A binder for this bacterial DUF3293 domain-containing protein faces a mixed surface. The largely helical site sets leucine and aromatic side chains among amides and charged groups. Covering the nonpolar atoms is generally favorable, but each polar group that loses its water needs a new partner.

The target sequence is MNPVYFETHFKTPTYIKNWPNEFAIITAYATTGEVWTEERNNQADNNLKSELLKQSGWVERLIGYSPTTGHAEPGWATAISFDIACNIGQLFYQDAIYYVESNQLYVSFCDHRRFKVFVESFQARIESRL

The starting binder, a 122-residue nanobody, is EVQVVESGGGLVQPGGSLRLSCAASGFPSTFRPGNIGWYRQAPGNQHERVAIIKIGGEADFPDSVKGRFTISRDNAKNTGYLQMNSLKSEDTAVYYCATVIEDEYGNLYLYWGQGTQVTVSS

In silico complex, binder last:
């Protein structure tokens, strides 16, 4: 599994008071090693949001970034099961998704190799300043 | 209007076989097919992935169906096929096809079919 997946931190454009006990974090932006236009990334992002809203009543904007490089990608936090999150990620051409369970942050491949690999406490990875 | 239609479901005895089809239509000839996935849902359960096939033919299966199910595609007909062999009562579910279609600019659109019932019962 690519080591950069374990460096990721998250921030939100809005304050989220109550995080669900279980939720996924999924992006539709181009995977590492591909370059898409801003329009293509935005369209994939909107299509992902629409799909997630069919699955869950809780969908929030979350931005994943590297504290080392500063690279940032918008994504969505959503209260769906691990298997559903991997299925949606795979359909949207994603190698991996993040999953949070009882404040523990995991990363997983979306395909048949799916397995929650512990990263760190989610609260240690989310920007919580107001 | 883009349509995705599943067919081939039905009632079958344990050990039997079924072949499901997923036909996509109603998009311009400039659009390209992408990933095709099959998912199933039994009453009271969440959707379970059954198979996915990429445009290049690479397929992925969960352990529950590996070795019993195969997936193929005919890109000229915009159709995917799920061959289900050695069926068990646990395979009873509604089977849904998901099709990703890419427009001429590279934008991805996900379409779901309405589902086809598969019942494995003696």
């Amino acid at each position: 599994m690519n080591p950069v997946y374990f460096e990721t931190h998250f921030k939100t454009p809005t304050y989220i008071k109550n995080w669900p006990n279980e939720f996924a974090i999924i992006t539709a932006y181009a995977t590492t090693g591909e370059v898409w236009t801003e329009e293509r990334n935005n369209q994939a992002d909107n299509n992902l949001k629409s799909e997630l809203l069919k699955q869950s009543g809780w969908v929030e904007r979350l931005i994943g970034y590297s504290p080392t490089t500063g690279h940032a990608e918008p994504g969505w936090a959503t209260a769906i099961s691990f298997d559903i999150a991997c299925n949606i990620g795979q359909l949207f051409y994603q190698d991996a998704i993040y999953y949070v369970e009882s404040n523990q942050l995991y990363v997983s491949f979306c395909d048949h190799r799916r397995f929650k690999v512990f990263v760190e406490s989610f609260q240690a990875r989310i920007e919580s300043r107001l | 209007e883009v349509q995705v239609v599943e067919s081939g479901g039905g009632l079958v005895q344990p050990g039997g076989s079924l072949r499901l089809s997923c036909a996509a239509s109603g998009f311009p000839s400039t659009f390209r097919p992408g990933n095709i996935g099959w998912y199933r849902q039994a009453p009271g359960n969440q959707h379970e992935r059954v198979a996915i096939i990429k445009i290049g033919g690479e397929a992925d299966f969960p352990d529950s169906v590996k070795g019993r199910f195969t997936i193929s595609r005919d890109n000229a007909k915009n159709t995917g096929y799920l061959q289900m062999n050695s069926l068990k009562s646990e395979d009873t579910a509604v089977y849904y096809c998901a099709t990703v279609i890419e427009d001429e600019y590279g934008n991805l659109y996900l379409y779901w079919g309405q589902g086809t019932q598969v019942t494995v019962s003696s």

Numbering is sequential along each chain and follows no antibody scheme. All structures and changes in binding here come from computation, and none is measured.

At the start, binder Y39, I52, A98, V100 and L110 gather around target L91. The binder's CDR3 loop also reaches target R40, Q43 and N47, while CDR2 meets target H112. Each round compares one substitution with the baseline, the best design so far.

## Round 1: A98F

Binder A98, in CDR3, rests against target L91. With A98F in place, the target is predicted to be engaged less well than by the baseline. The variant has no reliable modelled pose, so crowding by the ring is only a plausible explanation. Alanine stays.

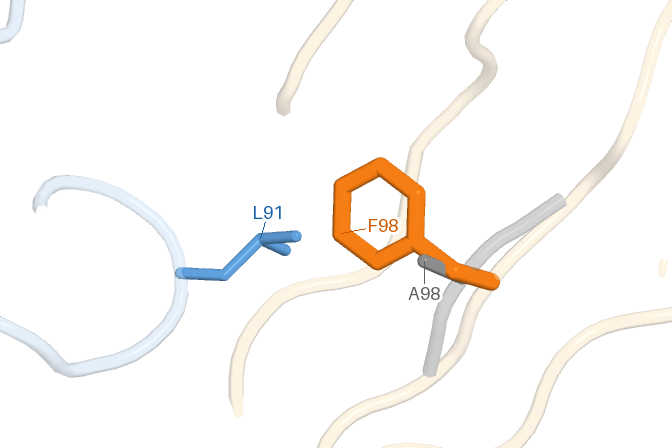
A98F is laid onto the earlier design's pose beside target L91, with the old side chain gray, the new one orange and the target blue. Only one of the repeated predictions is pictured each time, with dashes for its possible hydrogen bonds; some don't hold up in repeat predictions, and the text doesn't count them.

## Round 2: I52F

Binder I52, in CDR2, lies against target Q90 and L91. For the I52F variant, predicted binding improves greatly. Phenylalanine meets the same residues, and its broad, flat ring probably covers them more fully. I52F enters the baseline.

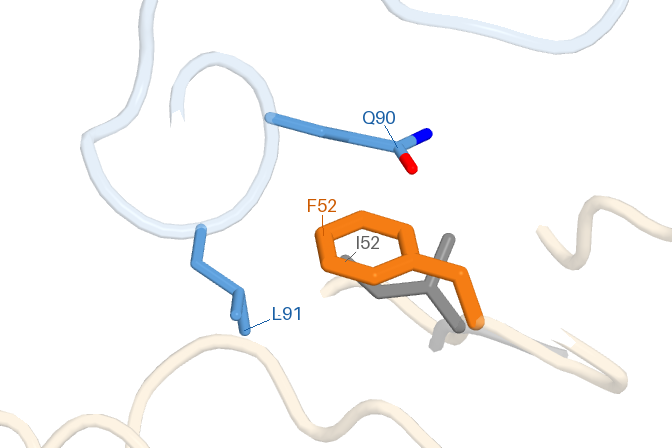
I52F is shown with target Q90 and L91.

## Round 3: D60Y

Binder D60, in CDR2, contacts target D111 and hydrogen-bonds to the side chain and backbone of target H112. If D60Y is introduced, the computed verdict for binding is severe impairment. No dependable pose emerges, but a bulky phenol seems unlikely to reproduce the bonds of a short carboxylate. Aspartate stays.

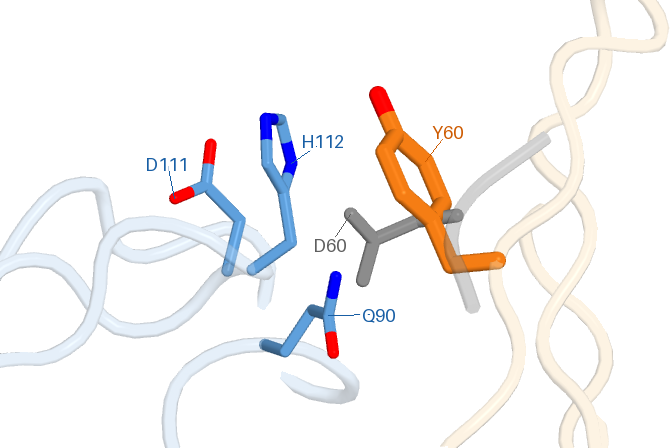
D60Y is shown with target Q90, D111 and H112.

## Round 4: G37D

Binder G37, in CDR1, only grazes target L91. The G37D complex is predicted to hold together far less tightly than the baseline. Its geometry is uncertain, although forcing a charge against leucine, where there was no side chain, would plausibly cost both space and hydration. Glycine stays.

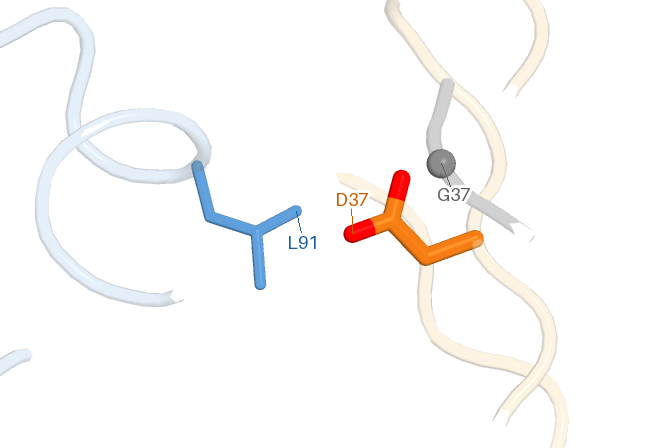
G37D is shown with target L91.

## Round 5: F52V

Binder F52 covers target Q90 and L91. With F52V in place, modelled engagement is poorer than the baseline's. Valine retains Q90 but loses L91, as does binder A98, while binder N35 gains a hydrogen bond to the target Q90 backbone. Valine appears too short to fill the space, and phenylalanine stays.

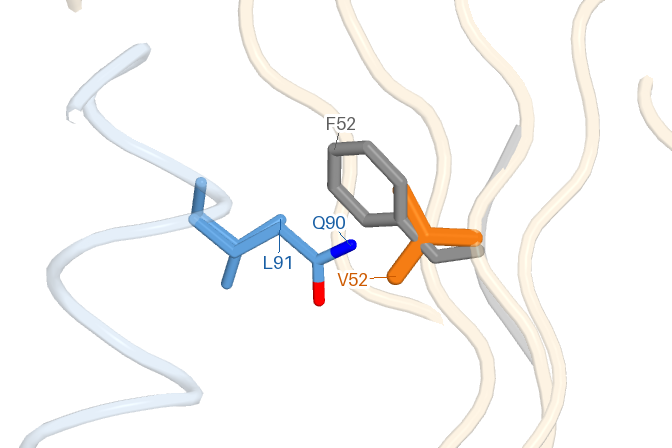
F52V is shown with target Q90 and L91.

## Round 6: F52N

The same binder ring, against target Q90 and L91, now gives way to an amide. For the F52N variant, predicted binding deteriorates sharply. Like valine, asparagine keeps only Q90. The larger penalty may reflect polarity beside a nonpolar patch, added to the loss of reach. The baseline stands.

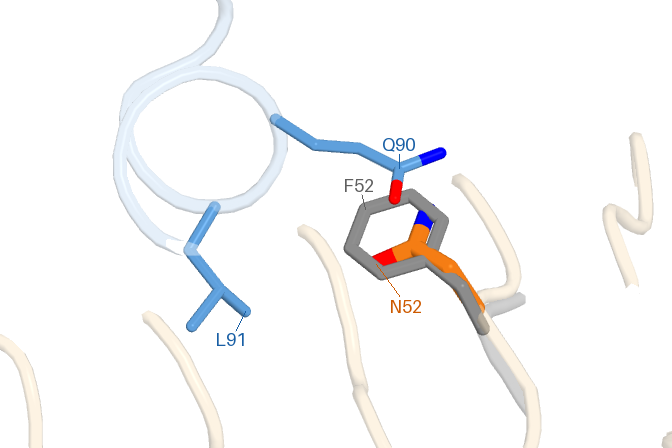
F52N is shown with target Q90 and L91.

## Round 7: G34I

Binder G34, in CDR1, makes glancing contact with target Y93. If G34I is introduced, the expected result is much weaker binding. Isoleucine settles against Y93, but binder V100 loses that ring and binder W112 loses target L91. The new contact may displace better ones, or the loop may need glycine's flexibility. Glycine stays.

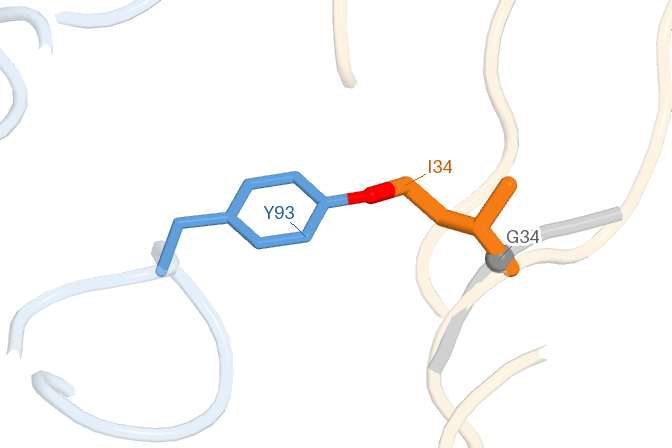
G34I is shown with target Y93.

## Round 8: D60H

Binder D60 hydrogen-bonds to target H112 while lying near the like charge of target D111. The D60H complex is predicted to be far weaker than the baseline, and it cannot be placed reliably. As with tyrosine, losing aspartate's bonding geometry probably outweighs any relief from repulsion. Aspartate stays.

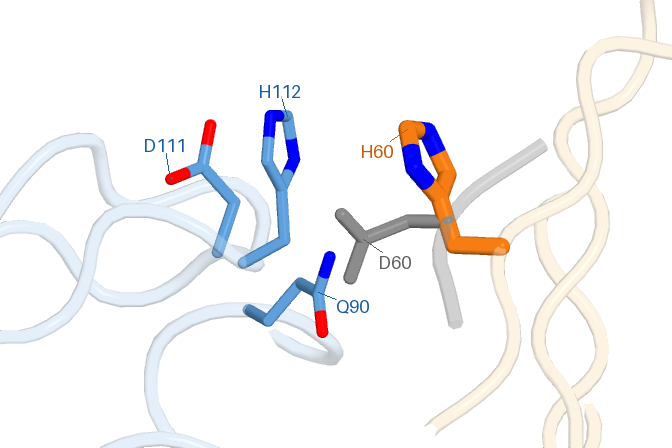
D60H is shown with target Q90, D111 and H112.

## Round 9: N35D

Binder N35, in CDR1, leans on target Y93. With N35D in place, predicted engagement falls below the baseline's. Aspartate scarcely reaches Y93, and binder V100 loses that contact. Since the shape hardly changes, the likely cause is a charge that prefers water to an aromatic neighbor. Asparagine stays.

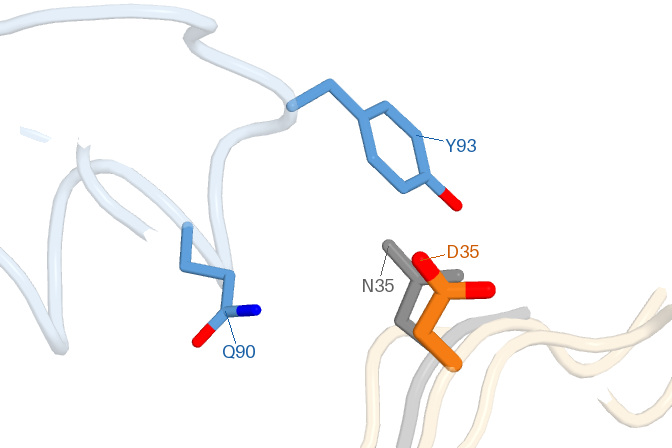
N35D is shown with target Q90 and Y93.

## Round 10: L108M

Binder L108, in CDR3, touches target Y93, and its backbone hydrogen-bonds to target N47. For the L108M variant, computed binding improves. Methionine keeps the backbone bond and reaches target A44 and F92, while binder E102 now lies against Y93 and hydrogen-bonds to it. The longer, unbranched chain probably fits this surface more readily. L108M is carried forward.

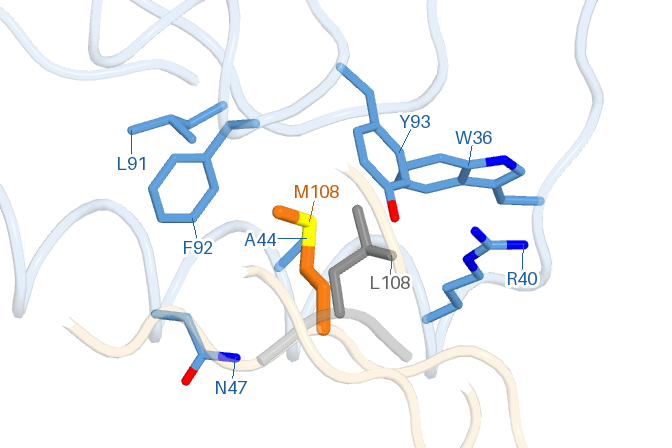
L108M is shown with target residues including A44, N47, F92 and Y93.

## Round 11: F52L

Binder F52 still spans target Q90 and L91. If F52L is introduced, the predicted verdict for binding is impairment. Leucine contacts Q90 but misses L91. Hydrophobicity alone therefore seems insufficient without the ring's size and shape, and phenylalanine stays.

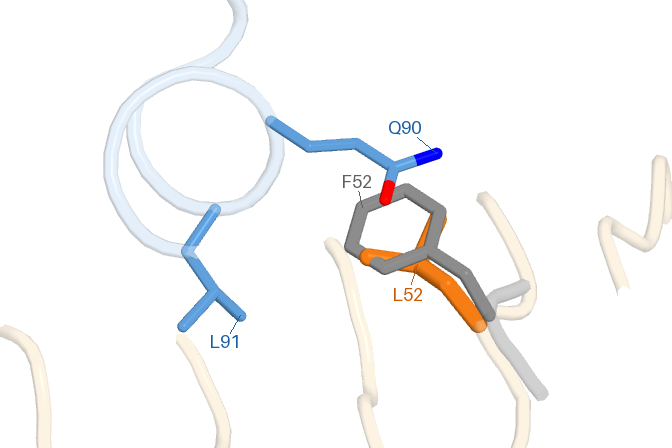
F52L is shown with target Q90 and L91.

## Round 12: N35D with M108

Binder N35 also rests on target Y93 in the baseline containing M108. The N35D complex is modelled as less tight than this baseline. Aspartate again only brushes Y93, binder E102 loses its hold on that tyrosine, and binder M108 trades target F92 for W36. The repeated result suggests a local intolerance of negative charge. Asparagine stays.

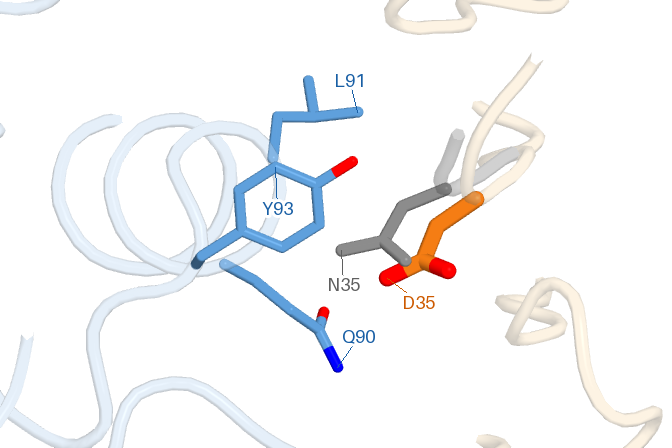
N35D is shown with target Q90, L91 and Y93.

## Round 13: V100T

Binder V100, in CDR3, contacts target L91 and Y93. With V100T in place, the target is predicted to be engaged about as well as by the baseline. Threonine, similar in shape, hydrogen-bonds to Y93, which may offset the lost nonpolar contact. Valine is retained.

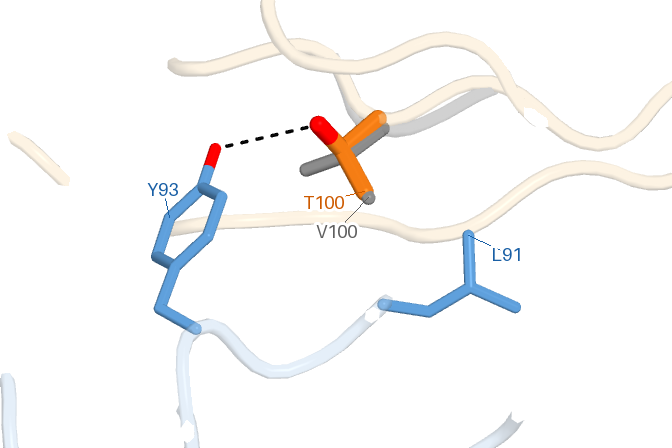
V100T is shown with target L91 and Y93.

## Round 14: Y109E

Binder Y109, in CDR3, lightly brushes target Q43 and N47. For the Y109E variant, binding is expected to improve. Glutamate lies against N47, whose hydrogen bond passes from the backbone of binder M108 to that of L110. M108 now bonds through its backbone to target Q43 and also touches target W36. The loop may be better seated, although the contacts reveal no role for the charge itself. Y109E is carried forward.

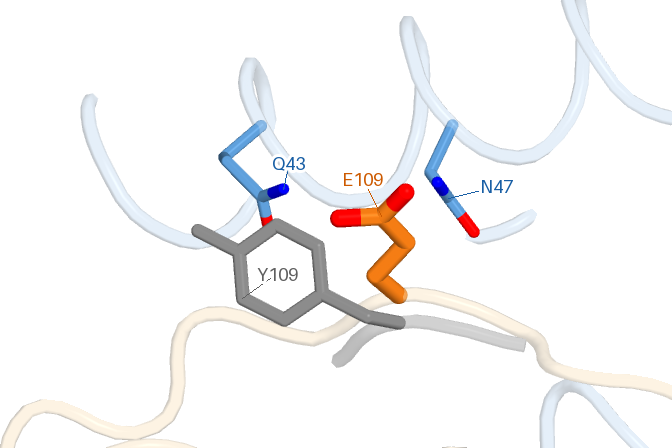
Y109E is shown with target Q43 and N47.

## Round 15: V100F

In this baseline, binder V100 rests on target Y93. If V100F is introduced, the computed result is weaker binding. The ring reaches target N47, F92 and Y93, but binder Y39, E102 and E109 lose their packing against target L91, Y93 and N47, respectively. Its bulk apparently dislodges its neighbors, so valine stays.

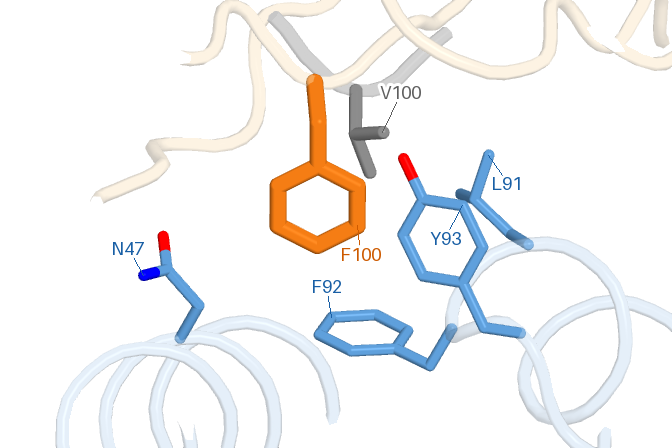
V100F is shown with target N47, L91, F92 and Y93.

## Round 16: I36L

Binder I36, in CDR1, has no lasting contact with the target. The I36L complex is predicted to be about as tight as the baseline. Leucine also stays off the interface, and the contact changes elsewhere seem to balance, including the return of target N47 to the backbone of binder M108. Isoleucine is retained.

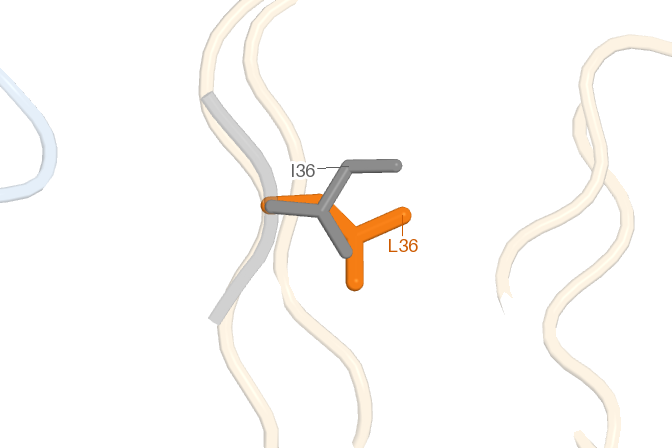
I36L is shown with no target residue near enough to draw.

## Round 17: V100I

Binder V100, against target Y93, is lengthened by one carbon. With V100I in place, modelled engagement roughly matches the baseline's. Isoleucine adds target F92 and binder W112 gains target L91, but binder E102 loses its packing against Y93. These changes may cancel, and valine is retained.

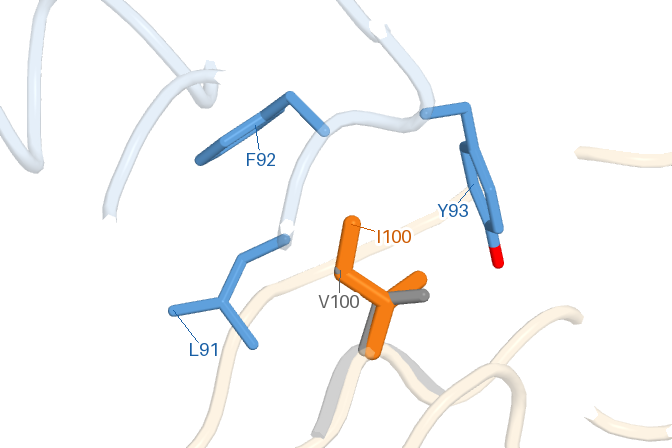
V100I is shown with target L91, F92 and Y93.

## What the site favors

The best design carries I52F, L108M and Y109E. It is predicted to bind far better than the start, through a confidently modelled interface.

Its sequence is EVQVVESGGGLVQPGGSLRLSCAASGFPSTFRPGNIGWYRQAPGNQHERVAFIKIGGEADFPDSVKGRFTISRDNAKNTGYLQMNSLKSEDTAVYYCATVIEDEYGNMELYWGQGTQVTVSS

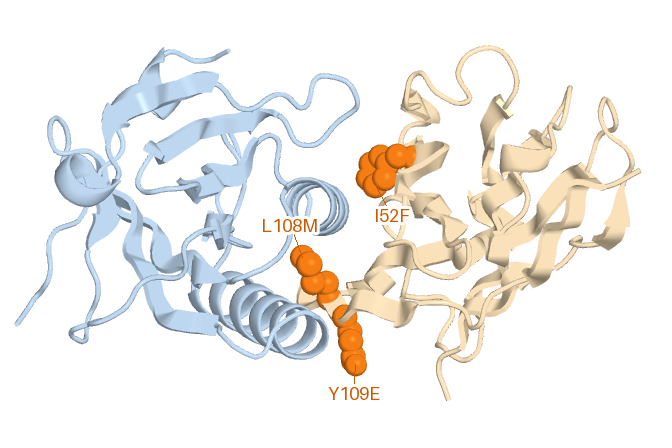
The whole final complex is shown with the target pale blue, the binder pale orange and the side chains that differ from the start as orange spheres.

The predictions favor a close fit around target Q90 to Y93. Binder position 52 does best with phenylalanine, which spans target Q90 and L91; aliphatic residues do worse, and asparagine much worse. Nearby, the models prefer glycine at binder positions 34 and 37, alanine at 98, and neutral asparagine over aspartate at 35. Binder position 100 accepts the beta-branched valine, threonine and isoleucine about equally.

Around this center, the predictions favor aspartate at binder position 60 for hydrogen bonding to target H112, flexible methionine at 108 against target W36, A44 and Y93, and glutamate at 109 beside target N47. The salt bridge from binder E102 to target R40 and the packing of binder Y39 and L110 on target L91 also belong to the final interface, although no substitution tests them.

The changes to avoid, on these predictions, are negative charge beside target L91 or Y93 at binder positions 35 and 37, a ring replacing binder D60, and bulky side chains at binder positions 34, 98 and 100, where a new contact can come at the expense of existing ones.